Antibody substitutions at a helical site on an archaeal HTH iclR-type protein

An arginine projecting from a helix was the most distinctive residue of this site, with side chains from both antibody domains gathered around it. The target was an archaeal HTH iclR-type domain-containing protein, possibly just one domain of it, and the binder was an antibody Fv. All structures and outcomes here are a model's predictions, plausible but untested by experiment.

Target sequence: MLAIGGSGKDGYLDEIEERILRSLAAKPSSSISEIARELTVNRSTASKYLHVLRAKKRVHFRQIGPVKLWSLEEA

Starting design: VH: EVQLLESGGGLEQPGGSLRLSCVVSGFTDNSYPANWVRQAPGKGLEWVAIIYSSGGKTYHADSVKGRFTISRDDSKNTLFLQMNNLRAEDTAVYYCTTQVYSASLGLYHFWGQGTLVTVSS VL: DIVMTQSPLSLPVSPGEPASISCRSTQSLLSGSLNYLDWYLQKPGQSPQLLIYLASNRASGVPDRFSGSGSGTYFTLKISRVEAEDFGVYYCVQMNFYPYTFGQGTKLEIK

A model of the two together, with the target as the first chain:
């Protein structure tokens, strides 16, 4: 499930958040499925970190039909 | 504007200790990953250590592991590098750098001006 | 540790001419669809500044004469027309595996 940064090791939790932010810097407006694929994690894990980052005001989403498109916040 | 200012460099003998500081200004609401990177005189860049924004996870280069410790005090926006058991090969300018992620900047790094550490016998 | 090898180490160029710098890694830097390689420029007397992140993305404020390309183990930074402000030392750095490692640097200098 967590093949990179998210394998359950303590060090990988910080890396997953950072890799999501880096991915969104390169590919703005990404769905959960796209982010999960990029990080090689399941959608549930990607959603968890995205909502953590949203709570930290690092990302936001727009709802377009059934799809949430996630983007970086302004600094 | 975001600025990083290193301090604490100086002359030390092998086996000695120094503590470097990096004060970050103009950047108050987000704790981003922060790094120390060093450059020996006339040489290239060498990554030294990173600390993540989630408040604790650190990684160090093998050349400094066990001797140097990166840390941060987010309440003071200050990054530290505790340097113990110094060696001549630690002689370098030490830079602090931090990353920013935002819609307008994408990925961006801010770098300090560097502080010189000289270790000589 | 991942070794990053840059070529050439010194590149004399006249202003207005193109320049090309390569960077090779001992392991693939591809994770998912992204390559975890950044390019920096250090101008004389200055701290490094980010030019390109994730192999091909220009950092904010970087002119479009700079472009990055490549994937896996081989990457290229190109400058379509070198300007006076472009001289200095260029570094690639891999950020996919700890420890993060820099190439040796390529000095772009006036011919």
């Amino acid at each position: 499930m967590l093949a990179i940064g998210g394998s359950g090791k303590d060090g990988y939790l910080d890396e997953i958040e950072e890799r999501i932010l880096r991915s969104l810097a390169a590919k703005p407006s990404s769905s959960i499925s796209e982010i999960a694929r990029e990080l090689t994690v399941n959608r549930s894990t990607a959603s968890k970190y995205l909502h953590v980052l949203r709570a930290k005001k690092r990302v936001h989403f727009r709802q377009i039909g059934p799809v949430k498109l996630w983007s970086l916040e302004e600094a | 504007e975001v600025q990083l200012l290193e301090s604490g460099g100086g002359l030390e003998q092998p086996g000695g200790s120094l503590r470097l500081s990096c004060v970050v200004s103009g950047f108050t609401d987000n704790s981003y990953p922060a790094n120390w990177v060093r450059q020996a005189p006339g040489k290239g860049l060498e990554w030294v250590a990173i600390i993540y924004s989630s408040g604790g996870k650190t990684y160090h280069a093998d050349s400094v592991k066990g001797r140097f410790t990166i840390s941060r005090d987010d309440s003071k926006n200050t990054l530290f590098l505790q340097m113990n058991n110094l060696r001549a090969e630690d002689t370098a300018v030490y830079y602090c750098t931090t990353q920013v992620y935002s819609a307008s900047l994408g990925l961006y790094h801010f770098w300090g001006q560097g502080t010189l550490v000289t270790v000589s016998s | 540790d991942i070794v990053m090898t840059q070529s050439p180490l010194s590149l004399p160029v006249s202003p207005g001419e193109p320049a090309s710098i390569s960077c090779r890694s001992t392991q693939s830097l591809l994770s998912g669809s992204l390559n975890y390689l950044d390019w920096y420029l250090q101008k004389p007397g200055q701290s490094p500044q980010l030019l390109i992140y994730l192999a091909s993305n220009r950092a904010s404020g970087v002119p479009d004469r700079f472009s990055g390309s490549g994937s896996g183990t081989y990457f290229t930074l190109k400058i379509s027309r070198v300007e006076a402000e472009d001289f200095g030392v260029y570094y690639c750095v891999q950020m996919n595996f700890y420890p993060y490692t820099f190439g040796q640097g390529t000095k772009l200098e006036i011919k």

Numbering is sequential along each chain and follows no antibody scheme. Binder residues carry VH or VL, and unmarked residues belong to the target.

In the starting model that arginine, Arg22, formed a salt bridge with VL Asp38 and lay against VL Tyr36, VL Leu54, VH Tyr101 and VH Leu107. Nearby, VH Tyr52 covered an acidic patch of Asp14, Glu15 and Glu18. CDR-H3 ran alongside the target's C-terminal residues, while CDR-L1 reached Glu38.

Following VL Ser33Pro, in CDR-L1, the target was predicted to be bound about as well as by the starting design. The serine had hydrogen-bonded to Lys27 and Glu38, whereas proline, with neither a hydroxyl nor a backbone NH, rested against Arg37 and Glu38 in a shifted pose. The new packing may have offset the lost bonds. The starting design stayed.

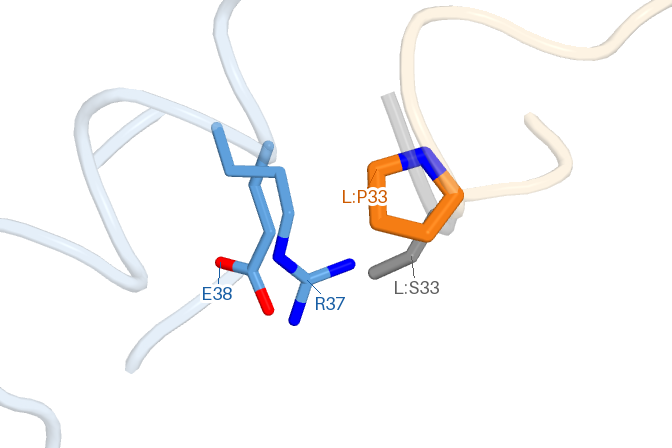
VL Ser33Pro, with the old side chain in gray, the new one in orange, and target Arg37 and Glu38 in blue. The close-ups each come from a single predicted structure, whose polar contacts are dashed; a bond that most other predictions lack is treated as absent in the text.

When VL Tyr98His was introduced in CDR-L3, the modelled complex was tighter. Tyrosine had simply leaned on Glu15, but histidine hydrogen-bonded to it, and a compact polar ring probably suited that carboxylate better. Around Arg22, VH Tyr101 gained a hydrogen bond and VL Met95 made contact, while VH Leu107 drew away. This became the best design so far, and the base for what followed.

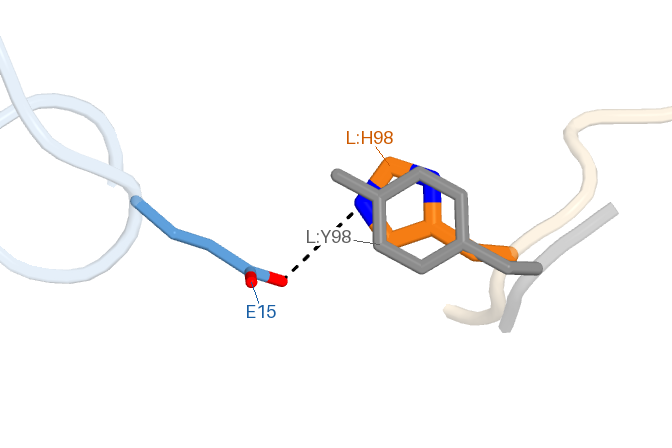
VL Tyr98His beside target Glu15.

The VL Leu54Lys change, in CDR-L2, seemed to hurt predicted binding badly. Leucine had lain against Arg22; with lysine, the complex could not be placed reliably, so there were no new contacts to interpret. A positive charge next to the arginine was the likely trouble, and the leucine stayed.

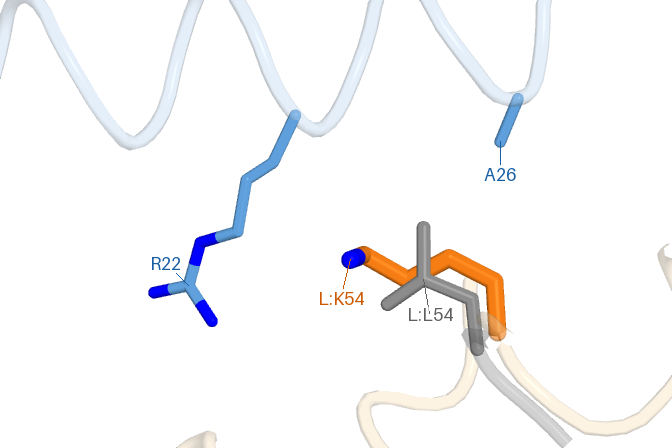
VL Leu54Lys with target Arg22 and Ala26.

After VH Ser54Thr, in CDR-H2, the target was expected to be held about as well as by the best design so far. Serine had made no lasting contact, and the slightly bulkier threonine only grazed Tyr12. It was not kept.

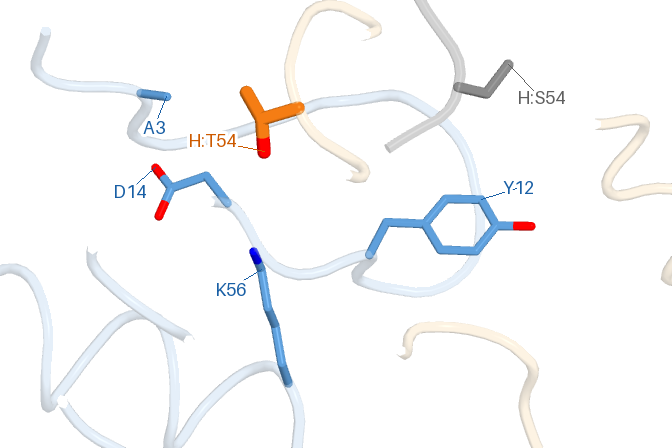
VH Ser54Thr with target Tyr12, Asp14 and Lys56.

With VL Ser33Phe/Tyr53Asn, the computed complex was weaker. In CDR-L1, phenylalanine traded the serine's side-chain hydrogen bonds for packing against Arg37 and Glu38, with a main-chain bond to the latter. The framework tyrosine had covered Ala25 and bonded to its backbone, whereas the shorter asparagine merely brushed Arg22. VH Tyr101 also lost its bond to Arg22. Since proline had been tolerated at VL 33, I suspected the loss of the tyrosine, though it was never tested alone. Both were dropped.

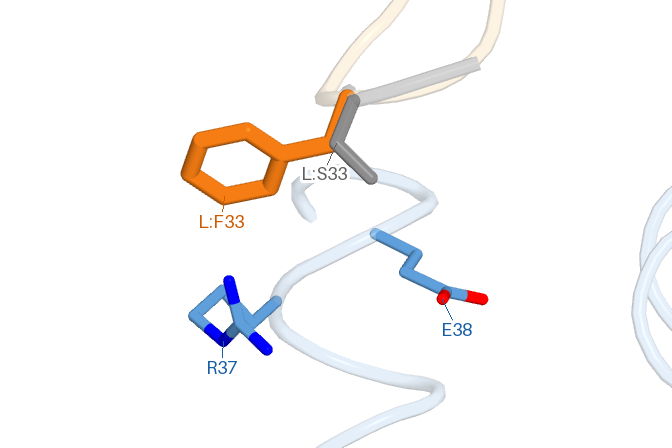
VL Ser33Phe beside target Arg37 and Glu38.

The VH Asp29His/VL Asn57Trp pair seemed to do little for predicted binding. Neither residue at VH 29, in CDR-H1, engaged the target steadily. In CDR-L2, tryptophan turned a glancing contact with Ala26 into packing and a hydrogen bond to its backbone, but VL Met95 left Arg22. Gain and loss may have cancelled, and the pair was set aside.

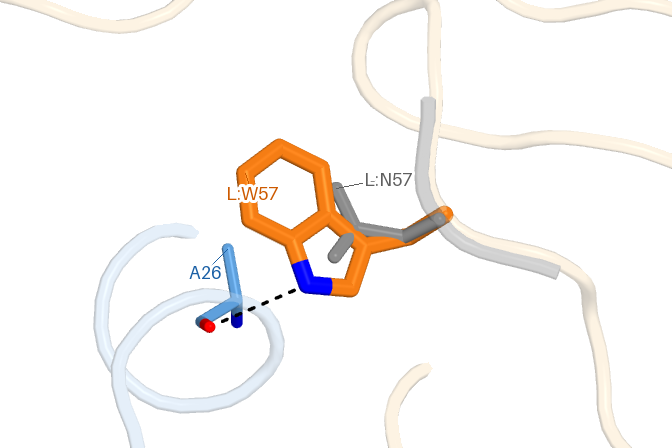
VL Asn57Trp beside target Ala26.

Following VH Thr28Asp, in CDR-H1, predicted binding stayed about level with the best design so far. Neither side chain had a stable partner on the target, which probably left the new charge little to do. VH Leu107 replaced VL Met95 among the contacts of Arg22. The threonine was retained.

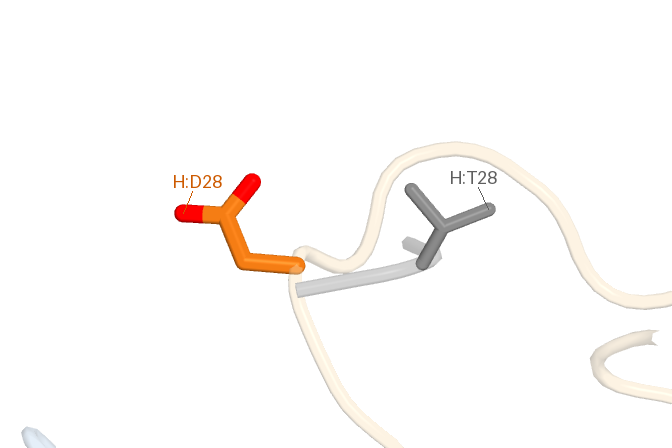
VH Thr28Asp, with no target residue near enough to be drawn.

When VH Pro33Lys/VL Ser31Gly was introduced, the predicted complex was tighter. The CDR-H1 proline had touched Glu18, and lysine kept that packing while adding a salt bridge. In CDR-L1, glycine skimmed Arg19 and Glu38 much as serine had. Elsewhere, VL Tyr53 reached Ala26 and VL Ser33 rearranged its bonding to Glu38 and released Lys27, while VH Tyr101 lost its bond to Arg22. Charge pairing was the obvious explanation, but a more flexible CDR-L1 could also have contributed. Both substitutions were carried forward.

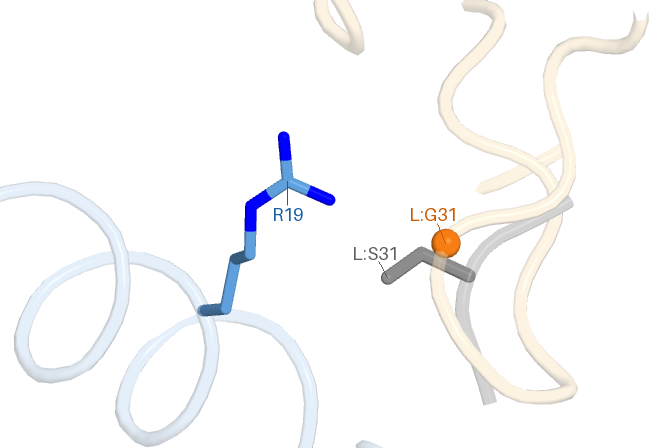
VL Ser31Gly near target Arg19.

The VH Tyr52Lys/Gln99Leu change seemed to help predicted binding. The CDR-H2 tyrosine had by now been resting on Asp14 alone; lysine bonded to that residue's backbone and formed a salt bridge with Glu15. In CDR-H3, glutamine had been marginally in touch with Glu18 and Arg22, and leucine only with Glu18. VH Lys33 now reached Glu15 too, and VH Tyr32 settled against Glu18 and Leu21. The acidic patch apparently welcomed another positive charge, though the leucine's share could not be separated. This became the best design so far.

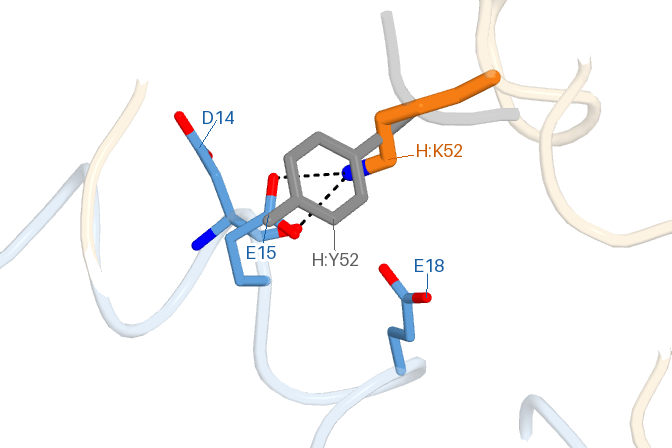
VH Tyr52Lys with target Asp14, Glu15 and Glu18.

After VL Leu34Asn, in CDR-L1, the target was predicted to be bound about equally well. Leucine's packing against Glu38 gave way to faint contacts with Ser23 and Glu38, and VL Phe97 came off Ser7. Those contacts seemed to count for little, but nothing was gained and the leucine stayed.

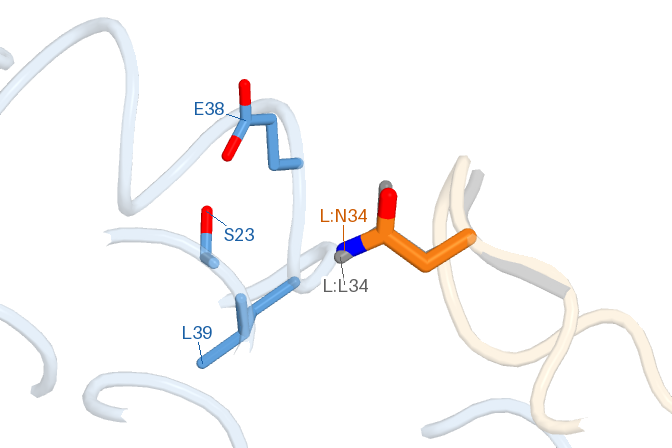
VL Leu34Asn with target Ser23, Glu38 and Leu39.

With VH Asp29Gly/VL Leu34Lys, the modelled complex was scarcely different in strength. VH 29 remained at the fringe of Arg58, and the lysine lay along Glu38 as leucine had, forming no salt bridge. The bridges from VH Lys33 to Glu15 and VH Lys57 to Asp14 disappeared, as did the contact of VH Ser102 with Ala75. Merely placing lysine near a carboxylate did not guarantee a pair. Neither substitution was kept.

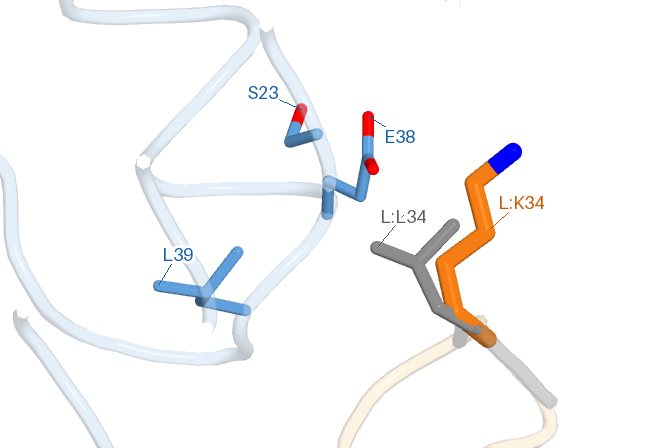
VL Leu34Lys with target Ser23, Glu38 and Leu39.

The VL Leu54Pro/Asn96Trp change seemed to hurt computed binding. Proline touched Ala26 in place of the leucine's contact with Arg22. In CDR-L3, tryptophan kept the main-chain bond to Arg19 but replaced the asparagine's side-chain bond with packing. Hydrogen bonds from VH Tyr101 to Arg22 and VH Asn30 to Arg58 also went. Poorer support for these arginines was a plausible cause, with either substitution or both responsible, and the pair was discarded.

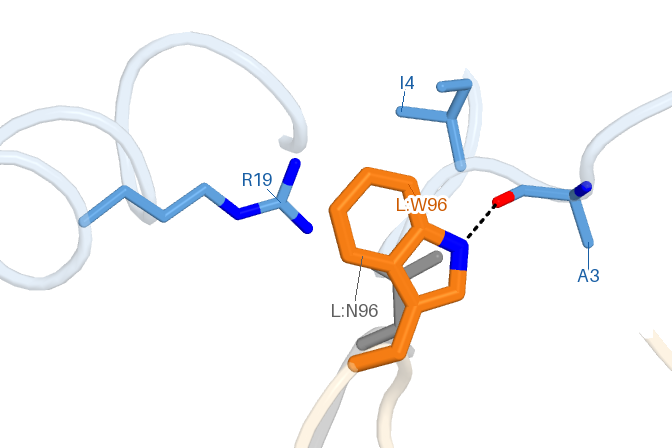
VL Asn96Trp with target Ala3, Ile4 and Arg19.

Following VL Ser33Leu/Tyr53Trp, the target was expected to be bound about as well as by the best design so far. Leucine lay against Arg37 and Glu38 and preserved the bond between the main chains. Tryptophan lost the tyrosine's hydrogen bond to Ala25 but covered Arg22, Ala25 and Ala26. Set beside the earlier asparagine, this suggested that aromatic bulk mattered more at VL 53 than the hydroxyl, although both designs also altered VL 33. The pair was not adopted.

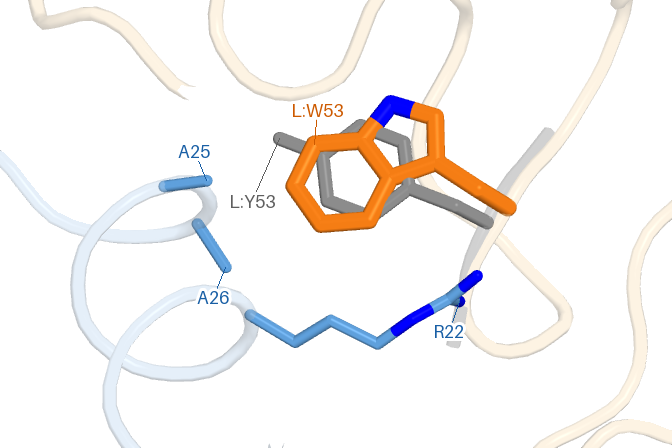
VL Tyr53Trp with target Arg22, Ala25 and Ala26.

When VH Lys57Ser was introduced in CDR-H2, the predicted complex was about as tight as before. Serine fell short of the target, so the salt bridge to Asp14 vanished, along with that between VH Lys33 and Glu15. The contacts did not explain why this cost so little. The lysine remained.

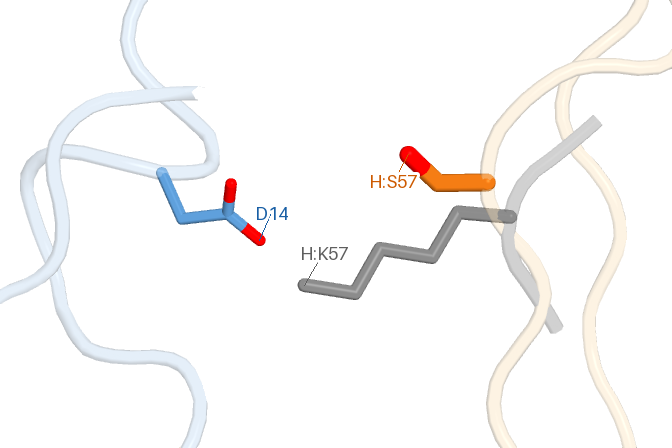
VH Lys57Ser near target Asp14.

The VH Lys33Asn/VL Gly31Leu change seemed to make little difference to modelled binding. Asparagine offered a hydrogen bond to Glu18 in place of the salt bridges to Glu15 and Glu18, while leucine found packing on Ile4 and Tyr12 that glycine had lacked. VH Lys52 picked up a bridge to Glu18 and VH Tyr32 met Glu17, though hydrogen bonds to Asp14, Arg22 and Glu38 were lost. The neighbouring lysine or the new hydrophobic contact may have compensated. Neither substitution went forward.

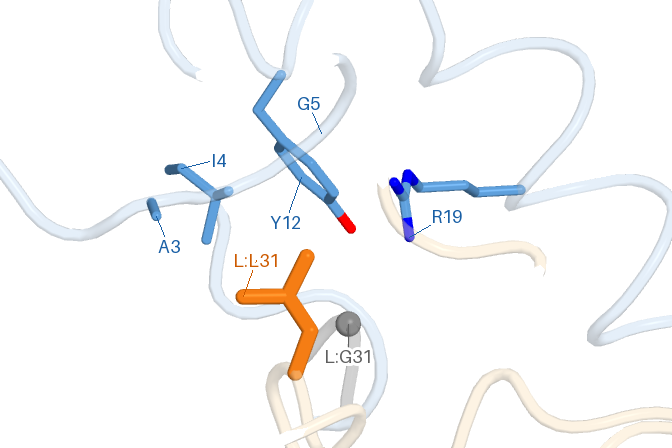
VL Gly31Leu with target Ile4, Tyr12 and Arg19.

After VH Ala103Ser/Ser104Gly, in CDR-H3, the target was predicted to be held about as well as before. The new serine exchanged alanine's packing on Glu74 for a hydrogen bond, keeping the Leu72 contact and the main-chain bond to Glu73. VH 104 hardly reached Glu74 in either form. This stretch probably relied more on its backbone than on its small side chains, and it was left unchanged.

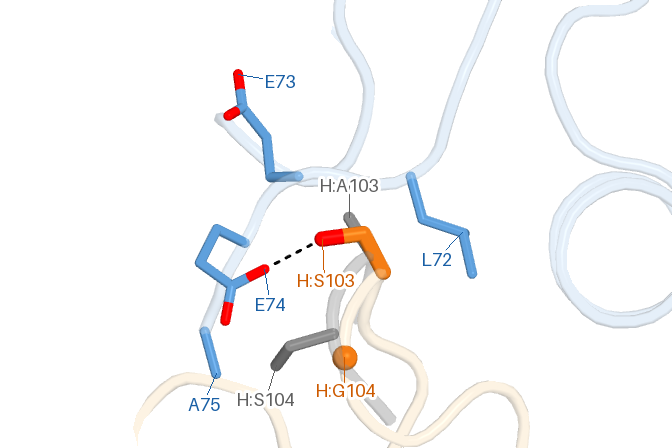
VH Ala103Ser/Ser104Gly with target Leu72, Glu73, Glu74 and Ala75.

The best design overall combined VH Pro33Lys/Tyr52Lys/Gln99Leu with VL Ser31Gly/Tyr98His. It was predicted to bind far better than the starting design, and its interface was modelled with confidence.

Final design: VH: EVQLLESGGGLEQPGGSLRLSCVVSGFTDNSYKANWVRQAPGKGLEWVAIIKSSGGKTYHADSVKGRFTISRDDSKNTLFLQMNNLRAEDTAVYYCTTLVYSASLGLYHFWGQGTLVTVSS VL: DIVMTQSPLSLPVSPGEPASISCRSTQSLLGGSLNYLDWYLQKPGQSPQLLIYLASNRASGVPDRFSGSGSGTYFTLKISRVEAEDFGVYYCVQMNFHPYTFGQGTKLEIK

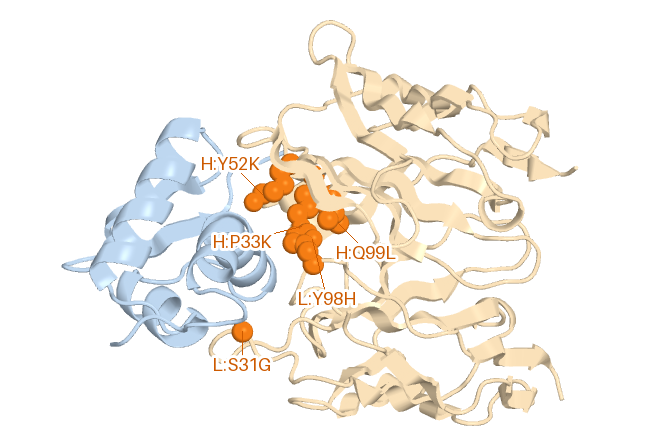
The whole final complex, with the target in pale blue, the binder in pale orange and the side chains that differ from the start as orange spheres.

Taken together, the predictions favored positive charge and hydrogen-bond donors facing Asp14, Glu15 and Glu18: histidine at VL 98 and lysines at VH 33 and VH 52. Only the histidine's benefit was isolated, and not every salt bridge was needed. Around Arg22, the best model retained an acid at VL 38, tyrosines at VH 101 and VL 36, and leucine at VL 54. On the flanks, an aromatic ring at VL 53 covered Ala25 and Ala26, VL Asn96 bonded to Arg19, and a small residue at VH 103 paired its backbone with Glu73.

Changes at VH 28, VH 29, VH 54 and VL 34 offered little. The predictions argued most clearly against lysine at VL 54, beside Arg22. More tentatively, since the substitutions came in pairs, they favored avoiding proline there, a small polar residue at VL 53 and a bulky ring at VL 96.